# Mutations of a nanobody directed against a LexA family protein

The target is a LexA family protein from Lactobacillus delbrueckii.

Target sequence: MVDKAKVISIPILGTIACGKPIFSEENYEGHLNKVYFGDPPTGELFALTCQGDSMAPYILDGDKVIVRKQETVENDEIAAVLINNEATLKTVKYVGDKTLLIPKNDAYDPLVLTPDNQNQVLGKVVSIIRDI

Starting nanobody sequence, numbered consecutively along the chain rather than by an antibody scheme: QVQLVESGGGSVQAGGSLRLSCAASGSLSDFPWMGWYRQAPGKQRELVAAIFASILTGYADFVKGRFTISRDNAKNTVYLQMNSLKPEDTAVYYCKALRPDEENPGSKLDYWGQGTQVTVSS

The predicted pose of the binder on its target:
Amino acid sequence: MVDKAKVISIPILGTIACGKPIFSEENYEGHLNKVYFGDPPTGELFALTCQGDSMAPYILDGDKVIVRKQETVENDEIAAVLINNEATLKTVKYVGDKTLLIPKNDAYDPLVLTPDNQNQVLGKVVSIIRDI
Amino acid sequence: QVQLVESGGGSVQAGGSLRLSCAASGSLSDFPWMGWYRQAPGKQRELVAAIFASILTGYADFVKGRFTISRDNAKNTVYLQMNSLKPEDTAVYYCKALRPDEENPGSKLDYWGQGTQVTVSS
Repeated sequence: MVDKAKVISIPILGTIACGKPIFSEENYEGHLNKVYFGDPPTGELFALTCQGDSMAPYILDGDKVIVRKQETVENDEIAAVLINNEATLKTVKYVGDKTLLIPKNDAYDPLVLTPDNQNQVLGKVVSIIRDI
Repeated sequence: QVQLVESGGGSVQAGGSLRLSCAASGSLSDFPWMGWYRQAPGKQRELVAAIFASILTGYADFVKGRFTISRDNAKNTVYLQMNSLKPEDTAVYYCKALRPDEENPGSKLDYWGQGTQVTVSS
């Protein structure tokens, strides 16, 4: 017996060149439809279009990631984080009272979050979508 | 057919406050992106604030912490709370909503309200 397929419409919040805020209307890129067999991910979902190579080779330039909205993530999970009006993807590591944001690409340095930083965790990356 | 209706504009002295409302004729869950624009006479329309889904807000630099955008999906309404108003804030304020174009994936449809006048006196 084949499980019922469910189609979920997921809005795309990309990044745009020229330093415009992530929330500008140009950065809202429409939607994608994702087919799930069985239960779709819980919670509110959105997609990001990835730019750059800080998560290479795991997540590449041009990939889309599906993010589940949540205010925190667990150790070693990949989070979408808003830093200075730019969305970025990082692996999260908690060390004592500090939160480290660790890129997958060794060419980039980790970032340290403190309560005084102007950063926002947007949610957990739950899927990567890559067209070849 | 979606209609957006702004309200809450008016005249106020500098330093005062106004709360703008944008009521939608349809469900706000259909509009992942909503924003407020303003247009002063002889100037181009400019983005003031935007809210993406129920989670992400952004503001133009000239807001400087004075305005707050919010949405109430139960009332199908988006708000702009405007505090510490200055004469430079005098403009017609417009609500804008974006939704996915179901017939053309990757595209979006936009809807504008008619505008509400805000006038700030010295």

All structures and binding effects described here are inferred by computation, and none has been measured.

(1) The first mutant changes leucine 98 to phenylalanine in CDR3 of the binder and is predicted to be deleterious. In the starting design, Leu98 lies against Glu25 and Tyr28 of the target. The mutant cannot be placed on the target with confidence, so no contacts can be assigned to Phe98. An aromatic ring might seem a natural partner for a tyrosine, but the smaller, branched leucine may fit this site better. The starting design remains the parent sequence.

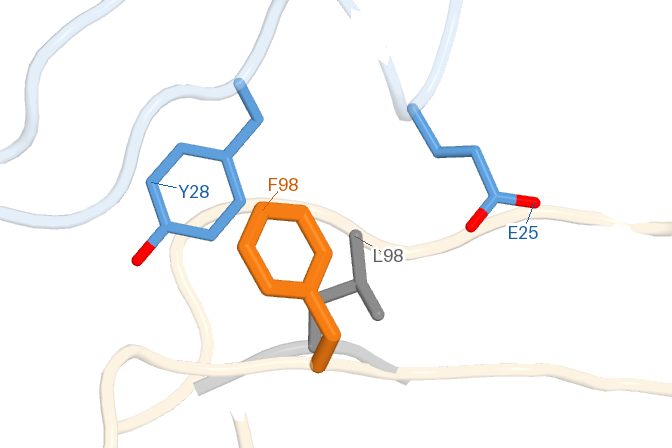
Leucine 98 to phenylalanine, with the mutant laid onto the earlier design's pose, showing the old side chain in gray, the new one in orange and target residues Glu25 and Tyr28 in blue. In every panel, a dashed line is a polar contact in that particular model; the text goes by what most predictions agree on, which may be fewer bonds.

(2) Changing alanine 53 to phenylalanine, in CDR2, gives a predicted loss. Ala53 only grazes Glu44 of the target, and with phenylalanine in its place the model finds no reliable arrangement of the complex. One reading is that, as CDR2 sits in this parent, the large nonpolar ring is brought near an acidic side chain that offers it little. The mutation is not kept.

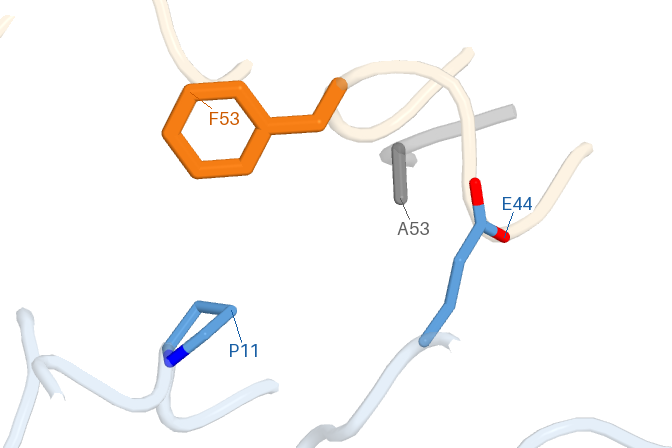
Alanine 53 to phenylalanine, with target residues Pro11 and Glu44.

(3) This mutant combines phenylalanine 52 to proline in CDR2 with proline 100 to glutamate and asparagine 104 to serine in CDR3, and the modelled interface improves. Phe52 lies against target residues Pro11, Leu13, Tyr28 and Phe46, whereas the compact Pro52 touches the target's Phe23. Pro100 simply rests on the target's His31, while Glu100 lies along Gly30 and His31 and forms hydrogen bonds to the backbone and side chain of that histidine. Position 104 has no persistent contact in either form. The binder also shifts on the target, so that its Leu47 meets Phe23 and its Ala53 meets Pro11 and Leu13. In exchange, binder residues Pro32, Leu56 and Leu98 lose touch with target residues Pro11, Phe23 and Tyr28, respectively. Both the new hydrogen bonds and the shift could contribute, but no single mutation can be credited. All three enter the parent sequence.

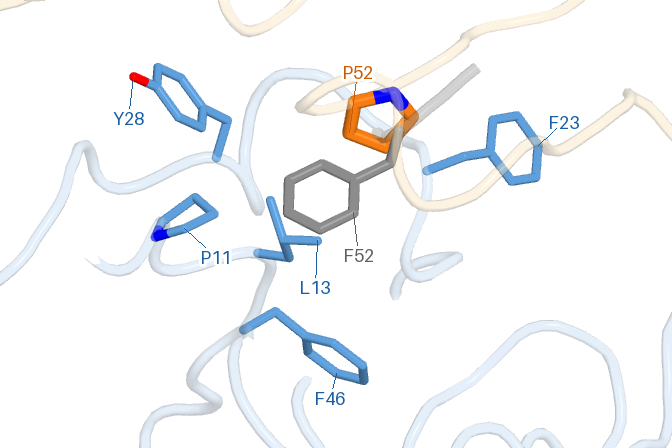
Phenylalanine 52 to proline, with target residues Pro11, Leu13, Phe23, Tyr28 and Phe46.

(4) Alanine 53 to phenylalanine, now made in the new parent sequence, is predicted to be beneficial. Ala53 already touches the target's Pro11 and Leu13, and Phe53 keeps these partners while extending to Tyr28 and Gly30. Elsewhere, binder Pro52 gains contact with target Leu13 as binder Leu56 loses it. The binder's Leu98 returns to the target's Tyr28, which also forms a hydrogen bond with the backbone of binder Glu100. The contrast with mutant 2 suggests that the shifted binder presents position 53 to a largely nonpolar patch, much of it formerly covered by its own Phe52. The same mutation can therefore help or harm according to its surroundings. Phe53 is carried forward.

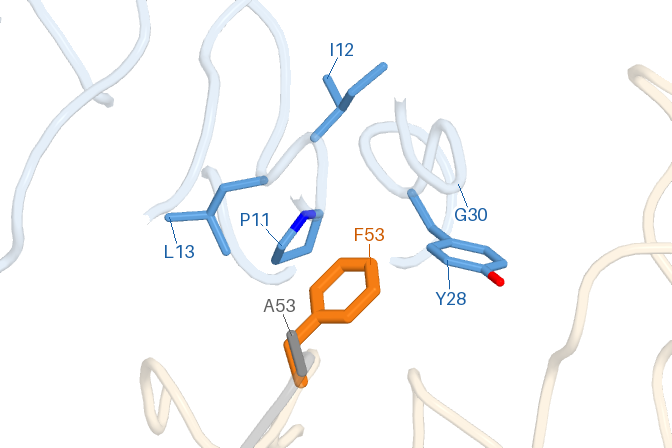
Alanine 53 to phenylalanine, with target residues Pro11, Ile12, Leu13, Tyr28 and Gly30.

(5) Three CDR2 mutations, alanine 50 to leucine, proline 52 to tyrosine and glycine 58 to serine, are together predicted to be strongly damaging. In the parent, these positions gather around the target's Phe23: Ala50 lies against it, Pro52 touches both it and Leu13, and Gly58 just brushes it. The mutant yields no dependable model of the complex. Every replacement is larger than the original, so crowding around Phe23 is a plausible cause, although the individual effects cannot be separated. The parent sequence is unchanged.

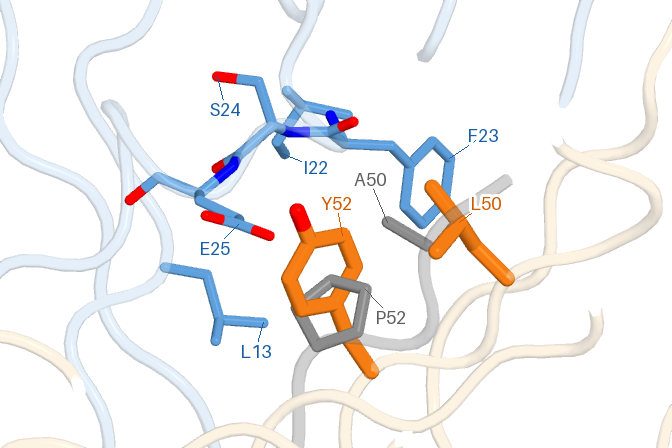
Proline 52 to tyrosine and alanine 50 to leucine, with target residues Leu13, Ile22, Phe23, Ser24 and Glu25.

(6) In CDR1, phenylalanine 31 to methionine together with proline 32 to aspartate gives a predicted gain. Neither Phe31 nor Met31 makes lasting contact with the target. Pro32 rests against the target's Tyr28, and Asp32 preserves that contact while adding a hydrogen bond to it. A carboxylate is a good acceptor for a tyrosine hydroxyl, which may explain the gain despite the loss of a hydrogen bond from binder Lys108 to the backbone of target Glu25. An indirect contribution from Met31 cannot be excluded, and both mutations are retained.

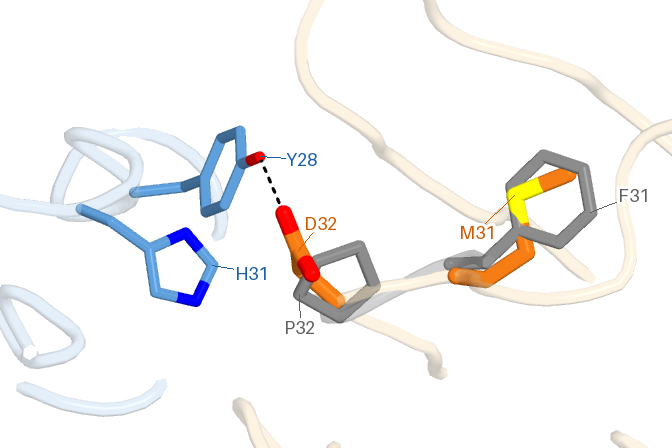
Proline 32 to aspartate and phenylalanine 31 to methionine, with target residues Tyr28 and His31.

(7) The pairing of aspartate 30 to glutamate in CDR1 with serine 107 to lysine in CDR3 is predicted to be advantageous. The first mutation lengthens an acidic side chain and the second adds a positive charge, but neither position engages the target consistently before or after. The only new contact arises elsewhere, between binder Leu56 and target Ile22, so the contacts do not readily explain the result. Both mutations join the parent sequence.

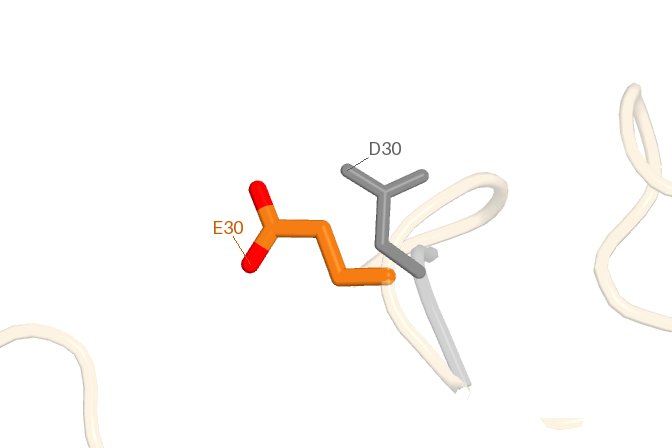
Aspartate 30 to glutamate, with no target residue near enough to be drawn.

(8) With lysine 108 to tyrosine, in CDR3, the modelled interface deteriorates sharply. Lys108 lies against the target's Tyr28 in the parent, whereas the placement of the mutant is too uncertain for its contacts to be read. Lysine can lay its flexible hydrocarbon chain along an aromatic ring while leaving its charge in solvent, and a broad, rigid tyrosine may be unable to occupy the same space. Because this mutation is made alone, the loss can be assigned to position 108. The lysine stays.

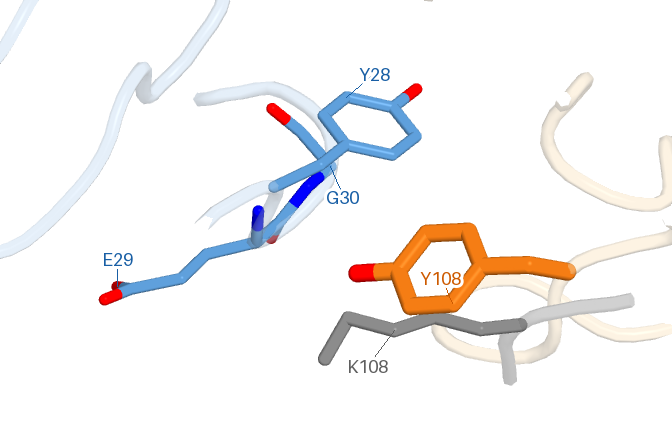
Lysine 108 to tyrosine, with target residues Tyr28, Glu29 and Gly30.

(9) Phenylalanine 53 to leucine in CDR2, accompanied by leucine 109 to tyrosine in CDR3, produces a large predicted loss. In the current parent, Phe53 spans target residues Pro11, Tyr28, Gly30 and His31, of which Leu53 reaches only Pro11. Position 109 has no regular target partner in either sequence. Binder Ile55 also parts from target Leu13, and binder Asp61 loses its hydrogen bond to target Gln118, although binder Lys108 gains one to the backbone of target Tyr28. Leucine appears too small to cover the surface that the ring covers, but Tyr109 may share in the loss. Neither mutation is kept.

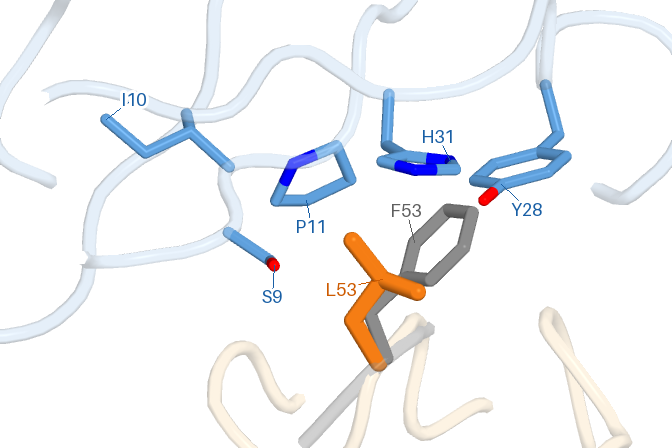
Phenylalanine 53 to leucine, with the old binder laid onto the new pose and target residues Ser9, Ile10, Pro11, Tyr28 and His31 drawn.

(10) Leucine 98 to phenylalanine, repeated in the current parent sequence, is predicted to be damaging. Phe98 touches the same target residues as Leu98, namely Glu25 and Tyr28, and the differences lie elsewhere. Binder Trp33 loses contact with target Ser24 and Tyr28, and binder Glu100 with target Gly30. A new salt bridge from binder Lys108 to target Glu25 and a hydrogen bond from the backbone of binder Tyr59 to target Asn85 apparently do not compensate. The ring seems to be accommodated at the expense of neighbouring packing, and Leu98 is retained.

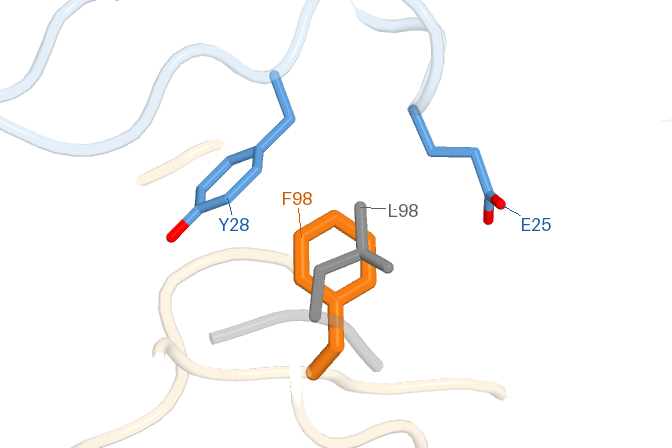
Leucine 98 to phenylalanine, with target residues Glu25 and Tyr28.

(11) A mutant carrying phenylalanine 53 to lysine in CDR2 and lysine 108 to threonine in CDR3 is predicted to be highly deleterious. Both original residues touch the target's Tyr28, and Phe53 also covers its Pro11, Gly30 and His31. No trustworthy complex emerges for the mutant. Lys53 would bring a charge to a largely nonpolar patch, and Thr108 may be too short to reach Tyr28, so either or both could be responsible. The parent sequence stands.

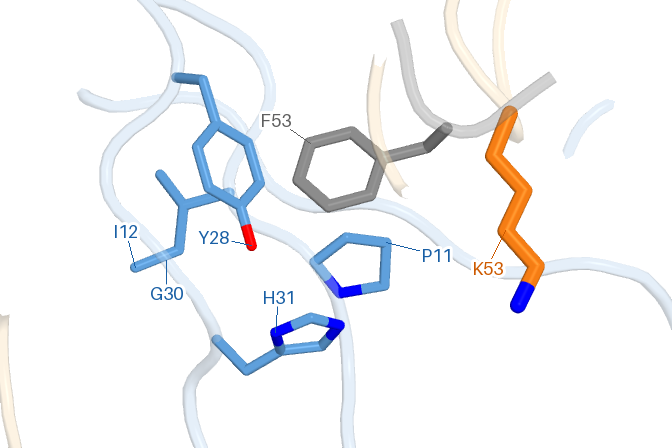
Phenylalanine 53 to lysine, with target residues Pro11, Ile12, Tyr28, Gly30 and His31.

(12) Mutating leucine 98 to tyrosine in CDR3 leads to a large predicted loss. Leu98 sits against the target's Glu25 and Tyr28, but the position of Tyr98 cannot be established because the complex is no longer modelled with confidence. Taken with mutants 1 and 10, the result suggests that this site suits an aliphatic side chain better than an aromatic one. The hydroxyl may add a further cost by lengthening the side chain and requiring a polar partner. The mutation is discarded.

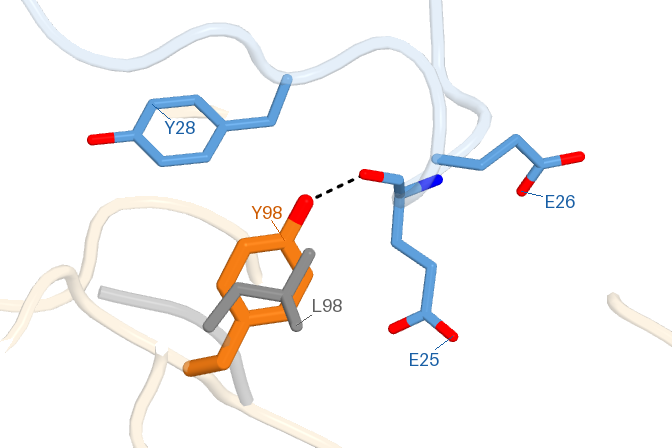
Leucine 98 to tyrosine, with target residues Glu25, Glu26 and Tyr28.

(13) When alanine 50 to leucine, phenylalanine 53 to valine and leucine 56 to phenylalanine are combined in CDR2, the modelled interface deteriorates markedly. In the parent, Ala50 meets the target's Phe23, Phe53 covers its Pro11, Tyr28, Gly30 and His31, and Leu56 lies against its Leu13 and Ile22. The mutant has no well-defined position on the target. All three replacements are hydrophobic, which suggests that shape matters here as well as nonpolar character: bulk is removed at position 53 and added at positions 50 and 56. The share of each is unknown, and none is carried forward.

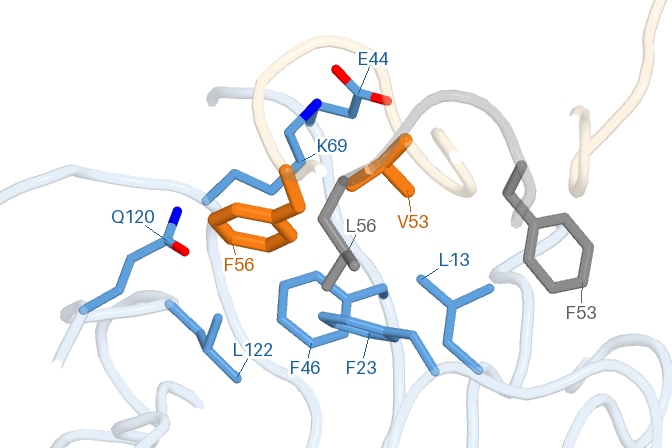
Leucine 56 to phenylalanine and phenylalanine 53 to valine, with target residues Leu13, Phe23, Glu44, Phe46, Lys69, Gln120 and Leu122.

(14) Proline 52 to isoleucine in CDR2, with arginine 99 to lysine in CDR3, is predicted to be severely damaging. Pro52 touches the target's Leu13 and Phe23, while Ile52 keeps only Phe23. Arg99 and Lys99 alike make only glancing contact with the target's Tyr28. Binder Ile55 loses both its contact with target Phe46 and its backbone hydrogen bond to target Lys69, and the hydrogen bond between binder Asp61 and target Gln118 disappears. Proline restricts the backbone and may hold CDR2 in a shape that supports these interactions, although its effect is not isolated from that of position 99. The parent sequence is kept.

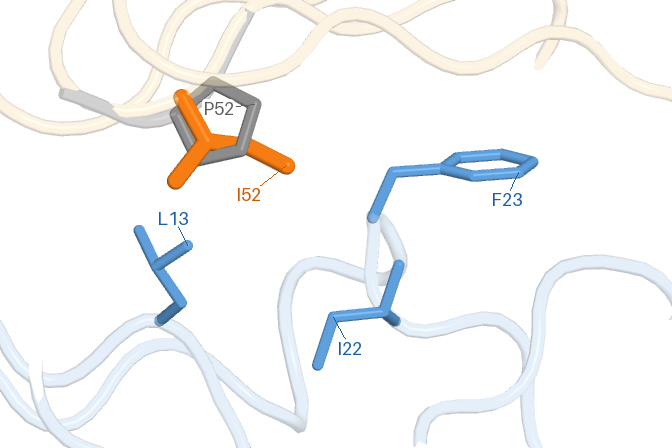
Proline 52 to isoleucine, with target residues Leu13, Ile22 and Phe23.

(15) Phenylalanine 53 to tryptophan in CDR2, combined with leucine 98 to phenylalanine in CDR3, gives a large predicted loss. Trp53 keeps the target partners of Phe53 and adds contact with Leu13 and a hydrogen bond to the backbone of Ile12, while Phe98 stays against the target's Glu25 and Tyr28. Binder Asp61 and the backbone of binder Tyr59 gain hydrogen bonds to target Asn85, and binder Lys108 forms a salt bridge with target Glu25. However, binder Trp33 again separates from target Ser24 and Tyr28, and binder Leu56 from target Leu13. Phe98 alone costs less in the same parent (mutant 10), so tryptophan appears to add to the loss, perhaps because its larger ring displaces its neighbours. Additional contacts evidently do not guarantee a better prediction. Neither mutation is adopted.

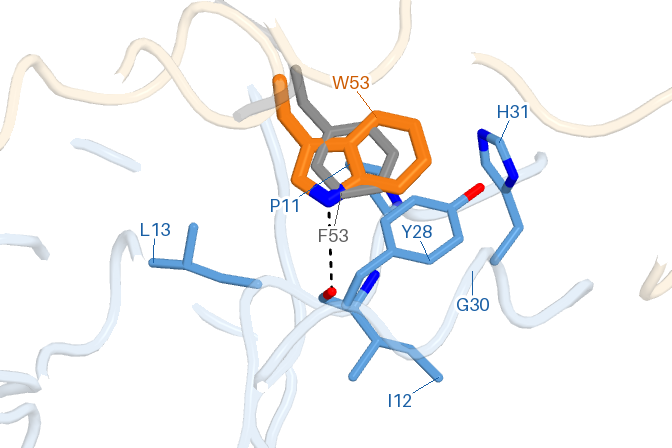
Phenylalanine 53 to tryptophan, with target residues Pro11, Ile12, Leu13, Tyr28, Gly30 and His31.

The best design overall is mutant 7, which shows a large predicted gain over the starting design and has a confidently modelled interface. It differs from the start by Glu30, Met31 and Asp32 in CDR1, Pro52 and Phe53 in CDR2, and Glu100, Ser104 and Lys107 in CDR3.

Final nanobody sequence: QVQLVESGGGSVQAGGSLRLSCAASGSLSEMDWMGWYRQAPGKQRELVAAIPFSILTGYADFVKGRFTISRDNAKNTVYLQMNSLKPEDTAVYYCKALREDEESPGKKLDYWGQGTQVTVSS

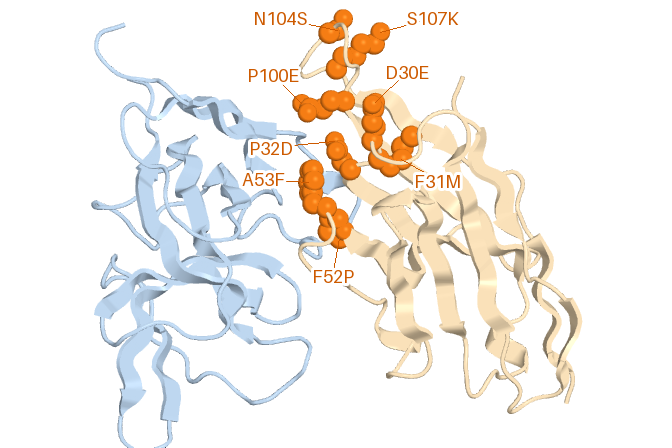
The whole final complex, with the target in pale blue, the binder in pale orange and the side chains that differ from the start as orange spheres.

The predictions favor a binder whose CDR2 closely fits the target's nonpolar surface. Compact residues, Ala50 and Pro52, join framework Leu47 against the target's Phe23. The aliphatic Ile55 and Leu56 between them cover target residues Pro11, Leu13, Ile22 and Phe46, with the backbone of Ile55 hydrogen bonded to the target's Lys69. At position 53, phenylalanine is the preferred side chain among those tried, reaching from target Pro11 to Tyr28, Gly30 and His31, but its benefit appears only after the shift that accompanies Pro52, Glu100 and Ser104.

Around the target's Glu25 and Tyr28, the predictions favor a mixture of close packing and polar partners. Binder Trp33 and Leu98 touch both residues, and Trp33 also forms a hydrogen bond to the backbone of target Phe23. Glu25 receives a hydrogen bond from binder Tyr37 and a salt bridge from binder Lys96, while Tyr28 is met by the binder's flexible Lys108. The acidic binder residues Asp32, Asp61 and Glu100 form hydrogen bonds with target Tyr28, Gln118 and His31, respectively, although none is tested alone.

The changes to avoid, on these predictions, are phenylalanine or tyrosine at binder position 98 and tyrosine at position 108. Combined mutations also argue, less directly, against added bulk at positions 50, 52 and 56, and against a smaller, charged or larger replacement for Phe53. New contacts are unlikely to help if they draw the binder's Trp33 away from the target's Ser24 and Tyr28.